A binder for this site must meet two kinds of chemistry at once. Leucine, isoleucine and methionine side chains on strands and loops offer greasy surface, while arginines close by bring positive charge and hydrogen-bond donors. The target is an acyl-[acyl-carrier-protein]--UDP-N-acetylglucosamine O-acyltransferase from Alphaproteobacteria, and the binder is a nanobody. Nothing here is measured in a lab: every structure and every outcome is a computer prediction.

Target sequence: MNNIHPTAIIEDGAQLGDNVTVGPYSYVGPQVVLNDGVTLISHVWVGGDTTVGENTEISPFAVIGGKNQDLKDKEKKGKLIIGKNNSIREHATMQPGSPDGGNVTRVGDNGLFMIGTHIAHDCQVGNNVIMSNNATLAGHVKVGDRAIIGGLSAVHQFTRIGAHAMVGGMCGIARDVIPYSLISFNVLEGVNIVGLKRRGFSLETINTLRLAVGEIFNGDGTLSDRVAKVAETYRDCEPVQEIVTFMQTDYKRGFMHPKTAE

Starting nanobody: QVQLQESGGGLVQPGGSLRLSCSASGSVGSILDMGWYRQALGKQRELVANIEFGGTTVYIDSVKGRFTISRDNAKNMVYLQMNSLKPEDTAVYFCNALTIDDDGGIINTEYWGQGTQVTVSS

Folding the sequences together gives this model.
Amino acid sequence: MNNIHPTAIIEDGAQLGDNVTVGPYSYVGPQVVLNDGVTLISHVWVGGDTTVGENTEISPFAVIGGKNQDLKDKEKKGKLIIGKNNSIREHATMQPGSPDGGNVTRVGDNGLFMIGTHIAHDCQVGNNVIMSNNATLAGHVKVGDRAIIGGLSAVHQFTRIGAHAMVGGMCGIARDVIPYSLISFNVLEGVNIVGLKRRGFSLETINTLRLAVGEIFNGDGTLSDRVAKVAETYRDCEPVQEIVTFMQTDYKRGFMHPKTAE
Amino acid sequence: QVQLQESGGGLVQPGGSLRLSCSASGSVGSILDMGWYRQALGKQRELVANIEFGGTTVYIDSVKGRFTISRDNAKNMVYLQMNSLKPEDTAVYFCNALTIDDDGGIINTEYWGQGTQVTVSS
């Protein structure tokens, strides 16, 4: 049984599953799909061609599916697909895709998108992602599973944030962040040890990752040479191979580096 | 600041059960993950179980199927139900919380409880 407040506006064409709550002064546009158990607490605007996955909760003054800000996209026909069990907090904005990016913005499951966060057109955001207050993704950003983006950090367009990475607050991220890494003050500090421990990674695997990352960014040869050597040296360590694959494919930016010792 | 207080430890026979509880106080709205770690005599502290804000759980292999972590966000509690206890589970068990500042996560911080002893012996 759905719980629709009398002040809510649900446009003809909107599709609501079972046990959906639409709180006071909320708007649901005609192309919106709200799957089972979705809650719009109050004063929530959901529009555009937007699908919201099961049990996702959206807090007041969020604007979900509003027109993207890509000035090259004149038709605004893109989609926004949001997965299950997300918490989308006050004033968050998420915008649909554009033709240049394949017309779809995608957000996975089990995420926390804190107050004032922004997900621009054509982002591909994984599962279990945390974006802290006012963290901002520009267009075409990819965020791997279990990444954390600290408050007031901004991610430049076409940048990738690797799985399990931790980006500290107040960063401006203009280079790809490799998986499993910790970024503080716009430099790669090392491996995200605390996050990896709580994800059940063994101390042996964490130490192997630490050694591999060190070898990638230090020593003779080009970065590409060192990545290839690390791939061979640590061929039996799946997380290291994930870093190698990340650094050898699908990049449009350079990579975040450690601070140069001097 | 978050303060964590464990309870529920004690002496139990092999095959027995215990339920650990951990109460969080202070800036509890900033808590993302809660978990249990343990440290046996002469060994390093190791993860036992972690539960994320959204309910996703992680267990180390040696406790899977025997231990269950759960959390009550309304009460700011995390629990560890420990069944089929073995002597190798003997350790000091620590509650752990990972936080983001109330200011929107500029610094992530871990907090630890004082620990509660679990002893499994015949």
């Amino acid at each position: 049984m759905n719980n629709i407040h009398p002040t809510a506006i649900i446009e003809d064409g909107a599709q609501l599953g079972d046990n959906v709550t639409v709180g006071p002064y909320s708007y649901v546009g005609p192309q919106v799909v709200l799957n089972d158990g979705v809650t719009l607490i109050s004063h929530v605007w959901v529009g555009g061609d937007t699908t919201v996955g099961e049990n996702t909760e959206i807090s007041p003054f969020a604007v979900i599916g509003g027109k993207n800000q890509d000035l090259k996209d004149k038709e605004k026909k893109g989609k926004l697909i949001i997965g299950k069990n997300n918490s989308i907090r006050e004033h968050a904005t998420m915008q649909p895709g554009s033709p240049d990016g394949g017309n779809v913005t995608r957000v996975g499951d089990n995420g926390l998108f804190m107050i004032g966060t922004h997900i621009a057109h054509d982002c591909q955001v994984g599962n279990n992602v945390i974006m802290s207050n006012n963290a901002t993704l520009a267009g075409h950003v990819k965020v791997g599973d279990r990444a954390i983006i600290g408050g007031l950090s901004a991610v430049h367009q076409f940048t990738r944030i690797g799985a399990h990475a931790m980006v500290g607050g107040m960063c401006g991220i203009a280079r790809d962040v490799i998986p499993y890494s910790l970024i503080s003050f716009n430099v790669l500090e090392g491996v995200n040890i605390v996050g990896l421990k709580r994800r059940g990674f063994s101390l042996e695997t964490i130490n192997t990752l630490r050694l591999a990352v060190g070898e990638i960014f230090n020593g003779d040869g080009t970065l590409s040479d060192r990545v290839a050597k690390v791939a061979e040296t640590y061929r039996d360590c799946e997380p290291v191979q994930e870093i190698v694959t990340f650094m050898q494919t699908d990049y449009k930016r350079g990579f975040m580096h450690p601070k140069t010792a001097e | 600041q978050v303060q964590l207080q464990e309870s529920g430890g004690g002496l139990v026979q092999p095959g027995g059960s215990l339920r650990l509880s951990c109460s969080a106080s202070g800036s509890v709205g900033s808590i993302l993950d809660m978990g249990w770690y343990r440290q046996a005599l002469g060994k390093q502290r190791e993860l036992v179980a972690n539960i994320e804000f959204g309910g996703t759980t992680v267990y180390i292999d040696s406790v899977k199927g025997r231990f269950t972590i759960s959390r009550d966000n309304a009460k700011n509690m995390v629990y560890l139900q420990m069944n089929s206890l073995k002597p190798e589970d003997t350790a000091v068990y620590f509650c752990n919380a990972l936080t983001i500042d109330d200011d929107g996560g500029i610094i992530n911080t871990e907090y630890w409880g004082q620990g509660t002893q679990v002893t499994v012996s015949s």

Residues are numbered sequentially along each chain, with no antibody numbering scheme. Each trial makes a swap in the parent sequence, meaning the best design so far, and is compared with it.

Q: L32T alters a CDR1 leucine that rests against the target's I130. Is this version predicted to bind better than the parent sequence?

A: No, the two are on par, and the swap is not kept. T32 still meets I130, but the pose shifts: the binder's I100 leaves the target's S132, and its G104 and G105 lose backbone hydrogen bonds to the target's G151. Those contacts appear dispensable, and a smaller side chain seems enough at 32.

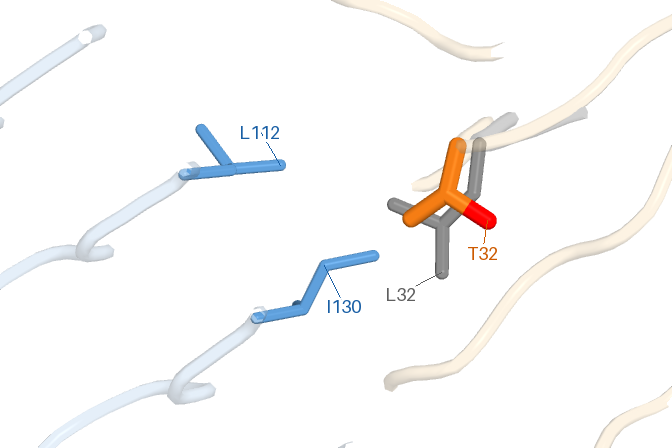
L32T beside the target's L112 and I130, with the old side chain in gray, the new one in orange and target residues in blue. Dashes in these pictures mark polar contacts in a single prediction; a bond that most other predictions lack is treated as absent in the text.

Q: E52R replaces a CDR2 glutamate that hydrogen-bonds to the target's N128 and forms a salt bridge with its R146. In which direction does predicted binding move, if at all?

A: Sharply downward, so E52 stays. The variant has no reliable modelled pose whose contacts could be read. Reversing the charge probably turns attraction to R146 into repulsion.

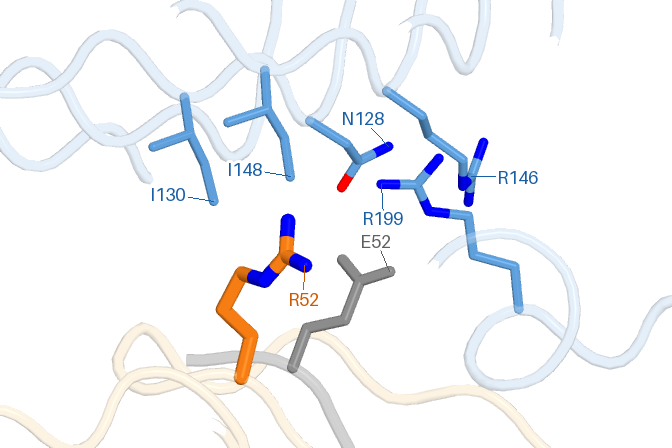
E52R with the target's N128, R146 and R199 among the residues shown.

Q: A97V enlarges an alanine at the base of CDR3 that only grazes the target's R198. Is the predicted effect a gain, a loss or neutral?

A: Neutral, and the parent sequence stands. Valine is just as marginal against R198, and the binder's G104 loses its backbone bond to the target's G151. The added carbons seem to find little target surface to cover.

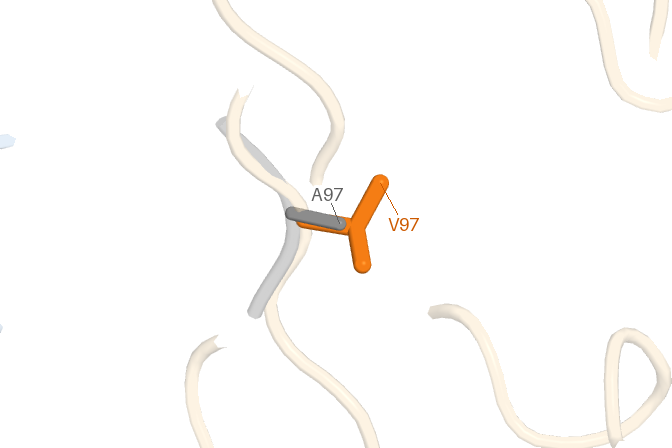
A97V, with no target residue near enough to be drawn.

Q: I107P changes a CDR3 isoleucine that has no lasting contact with the target. Could it boost predicted binding?

A: Yes, it likely does, and the swap is carried forward. P107 settles against the target's I148 and M166. Meanwhile the binder's G105 and I106 give up backbone bonds to the target's G151 and G169, and I106 leaves its M170. Proline restricts the backbone, and may hold the loop so that its nonpolar ring faces the greasy patch.

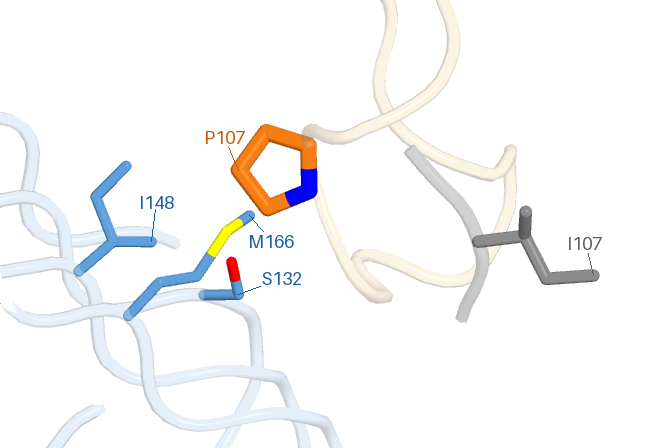
I107P near the target's S132, I148 and M166, with the old binder laid onto the new pose.

Q: E110Y replaces a CDR3 glutamate that lies against the target's V194 and forms a salt bridge with its R198. Is the change predicted to be neutral?

A: No, it is strongly detrimental and is dropped. Tyrosine touches both V194 and R198 but cannot pair charges with the arginine. Losing an acid beside this basic helix, adding a bulky ring, or both could be responsible.

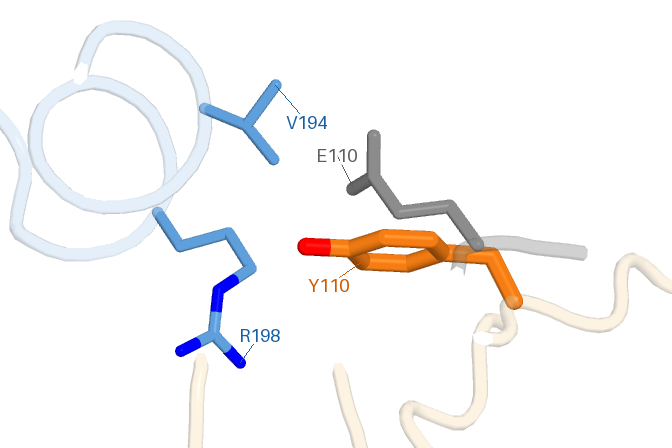
E110Y alongside the target's V194 and R198.

Q: L98W enlarges a CDR3 leucine that leans on the target's R198. Is predicted binding enhanced?

A: Yes, and W98 joins P107 in the parent sequence. Tryptophan keeps R198 and also reaches the target's I130 and I148, while the binder's L32 picks up the target's L112. The broad indole ring plausibly links the greasy patch to the arginine. The binder's L47 loses touch with R198 and the E110 salt bridge disappears, so that bridge alone may not explain the previous trial.

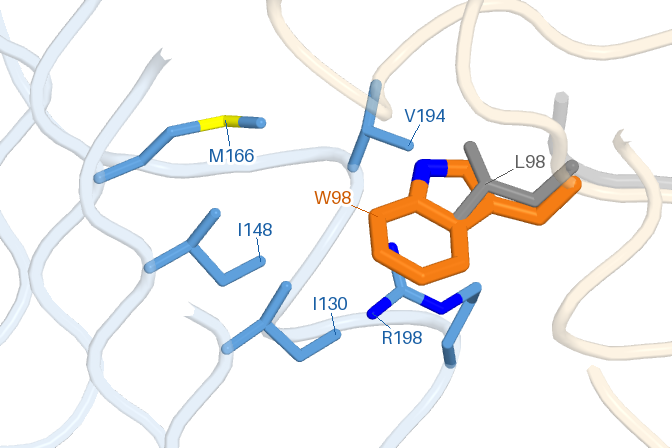
L98W among the target's I130, I148, M166, V194 and R198.

Q: W98G removes the CDR3 side chain that spans the target's I130, I148 and R198. Is this version expected to be a better binder than the parent sequence?

A: No, a poorer one, so W98 remains. Glycine hardly reaches R198, and the binder's L32 and Q44 part from the target's L112 and L203. The binder's N96 and E110 regain polar bonds to R198, apparently too little to make up for the missing ring. Of the three residues tried at 98, the largest does best.

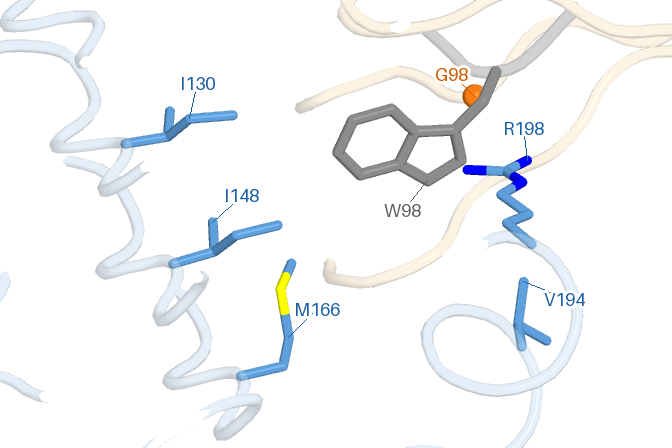
W98G with the target's I130, I148, M166, V194 and R198.

Q: V58Q replaces a CDR2 valine that now just brushes the target's R198, R199 and G200. Which way, if any, does predicted binding go?

A: Downward, and the swap is set aside. Q58 presses on R199, which also gains salt bridges from the binder's D33 and E52. However, the binder's L32, Q44 and N108 lose the target's L112, L203 and V194, respectively. A local gain seems to cost packing across the interface.

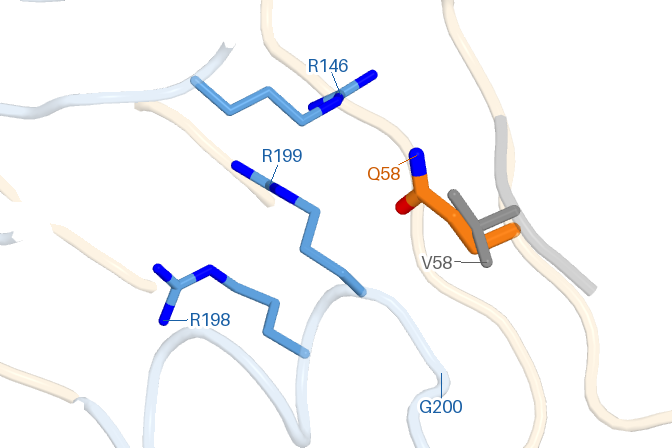
V58Q near the target's R146, R198, R199 and G200.

Q: N108W changes a CDR3 asparagine that sits against the target's M166 and V194. Is it a predicted gain, a loss or neutral?

A: A loss, so N108 stays. Tryptophan keeps both neighbors, but the binder's W98 comes away from the target's I130. The ring adds no new partner, and this spot may prefer a small polar group.

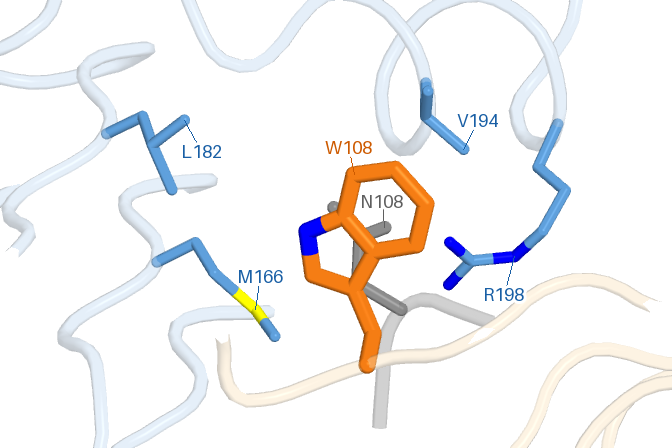
N108W beside the target's M166, L182, V194 and R198.

Q: I106L reshapes a CDR3 isoleucine that now only skims the target's M166. Could it raise predicted affinity?

A: No, binding likely stays level, and the parent sequence is unchanged. Leucine makes an equally faint contact, with the target's S184. Exchanging similar side chains probably matters little at the fringe of the interface.

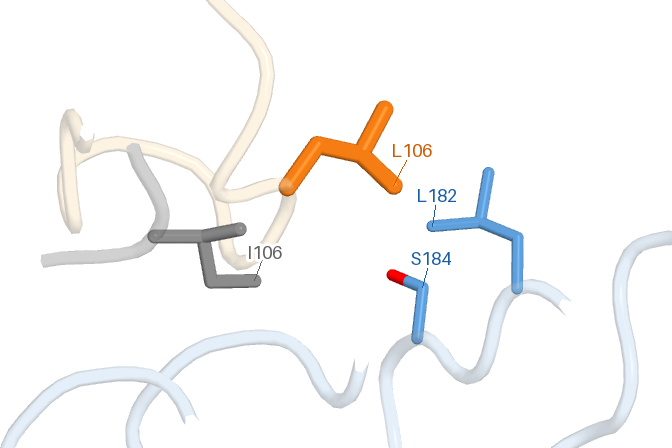
I106L near the target's L182 and S184, with the old binder laid onto the new pose.

Q: P107V replaces the CDR3 proline resting on the target's M166. Is this neutral for predicted binding?

A: No, it is detrimental, and P107 is retained. Like the original isoleucine, valine finds no stable contact. The binder's G105 recovers its backbone bond to the target's G151, but its I100 and N108 slip off the target's M114 and V194. Both branched residues trail proline, which suggests that loop shape counts for more here than greasiness alone.

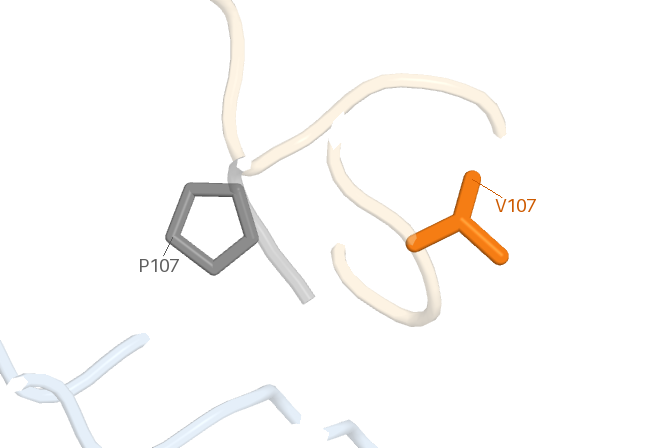
P107V with the old binder laid onto the new pose and no target residue close enough to draw.

Q: N108L returns to the CDR3 asparagine lying against the target's M166 and V194. Is binding enhanced in the prediction?

A: No, it is greatly diminished, and the swap is discarded. Leucine holds only M166. The binder's W98 gains M166 but loses the target's I130, and its L32 and Q44 lose the target's L112 and L203. Leucine is close to asparagine in size yet does worse than tryptophan, so bulk is an unlikely sole cause. Both swaps remove the polar amide, which may be what matters.

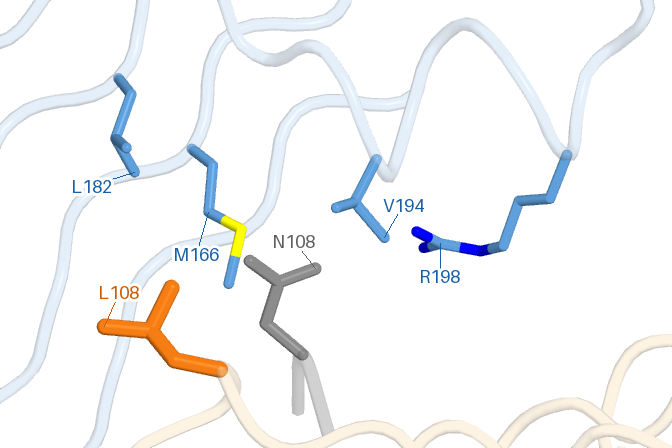
N108L beside the target's M166, L182, V194 and R198.

Q: V58H revisits the CDR2 valine in light contact with the target's R198, R199 and G200. Is this version predicted to outdo the parent sequence?

A: No, it is the poorer binder, so V58 stays. Histidine lies against R199 and hydrogen-bonds to its backbone, and the binder's L47 regains R198. Yet the binder's L32, Q44 and N108 lose the same partners as with glutamine. Larger polar residues here seem to pull the nanobody out of its better fit.

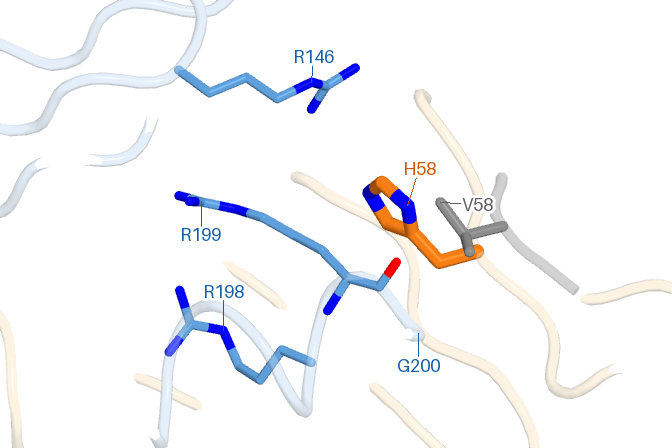
V58H near the target's R146, R198, R199 and G200.

Q: G54N adds a side chain to a CDR2 glycine that makes no consistent target contact. What is the direction of any predicted change in binding?

A: Strongly upward, and the swap enters the parent sequence. N54 merely grazes the target's N110, but the pose shifts. The binder's I100 gains the target's M166, and its P107 gains L182 and S184. In exchange, the binder's L32, W98 and N108 leave the target's L112, I130 and M166. The faint contact at 54 cannot explain so large an effect, which may come from the reseating of CDR3.

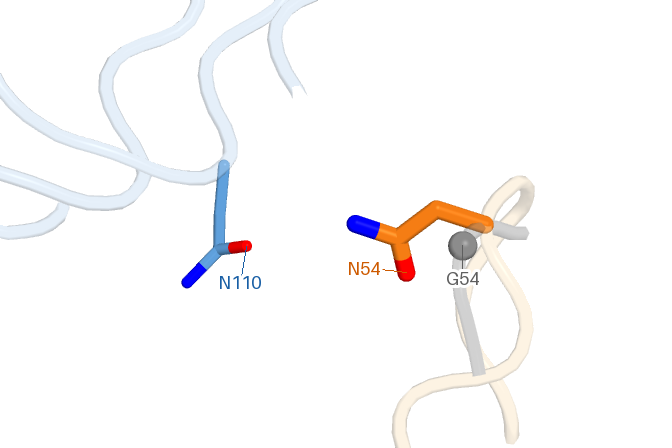
G54N next to the target's N110.

Q: F53L trims a CDR2 phenylalanine that lies on the target's L112. Does it count as a predicted gain, a loss or neutral?

A: A loss, and F53 is kept. Leucine holds no regular contact with the target, although the binder's W98 recovers the target's I130. The aromatic ring probably supplies the reach needed to cover L112.

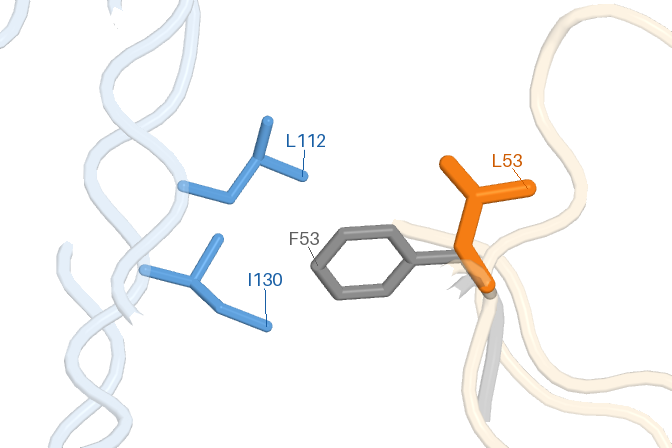
F53L near the target's L112 and I130.

The best design overall is G54N/L98W/I107P, predicted to bind far better than the start and modelled with a confident interface.

Final nanobody: QVQLQESGGGLVQPGGSLRLSCSASGSVGSILDMGWYRQALGKQRELVANIEFNGTTVYIDSVKGRFTISRDNAKNMVYLQMNSLKPEDTAVYFCNAWTIDDDGGIPNTEYWGQGTQVTVSS

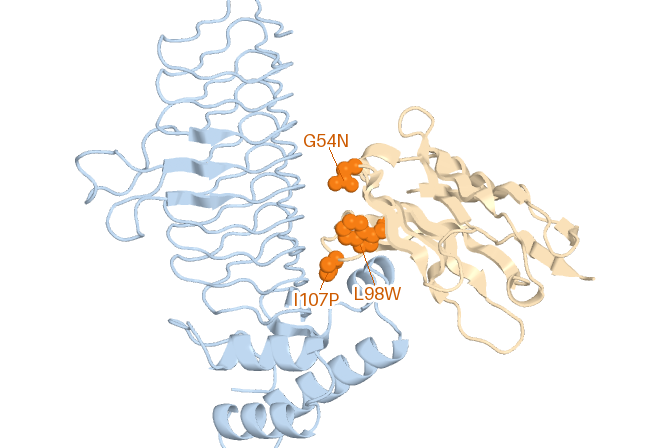
The whole final complex, with the target in pale blue, the binder in pale orange and the side chains that differ from the start as orange spheres.

For the target's greasy surface, the predictions favor a large aromatic at binder position 98, against I148 and R198, and another at 53, against L112. They favor proline at 107, which ends up on the target's M166, G168, L182 and S184. The binder's I100, never varied, covers the target's M114, I148 and M166. Asparagine is preferred to glycine at 54, possibly for its effect on the pose.

Around the target's arginines, the predictions favor keeping the binder's acids: E52 pairs with R146, E110 lies on V194, and the untested D33 pairs with R198. They also favor a compact valine at 58, beside the target's R199, and a polar asparagine at 108, which in the final model hydrogen-bonds to the target's N192. Positions 32, 97 and 106 tolerate the modest swaps tried.

The changes to avoid, by these predictions, are a positive charge at 52, tyrosine at 110, hydrophobic replacements at 108, larger polar residues at 58, and removal of the rings at 53, 98 and 107. An extra hydrogen bond or salt bridge is not favored when it costs packing elsewhere.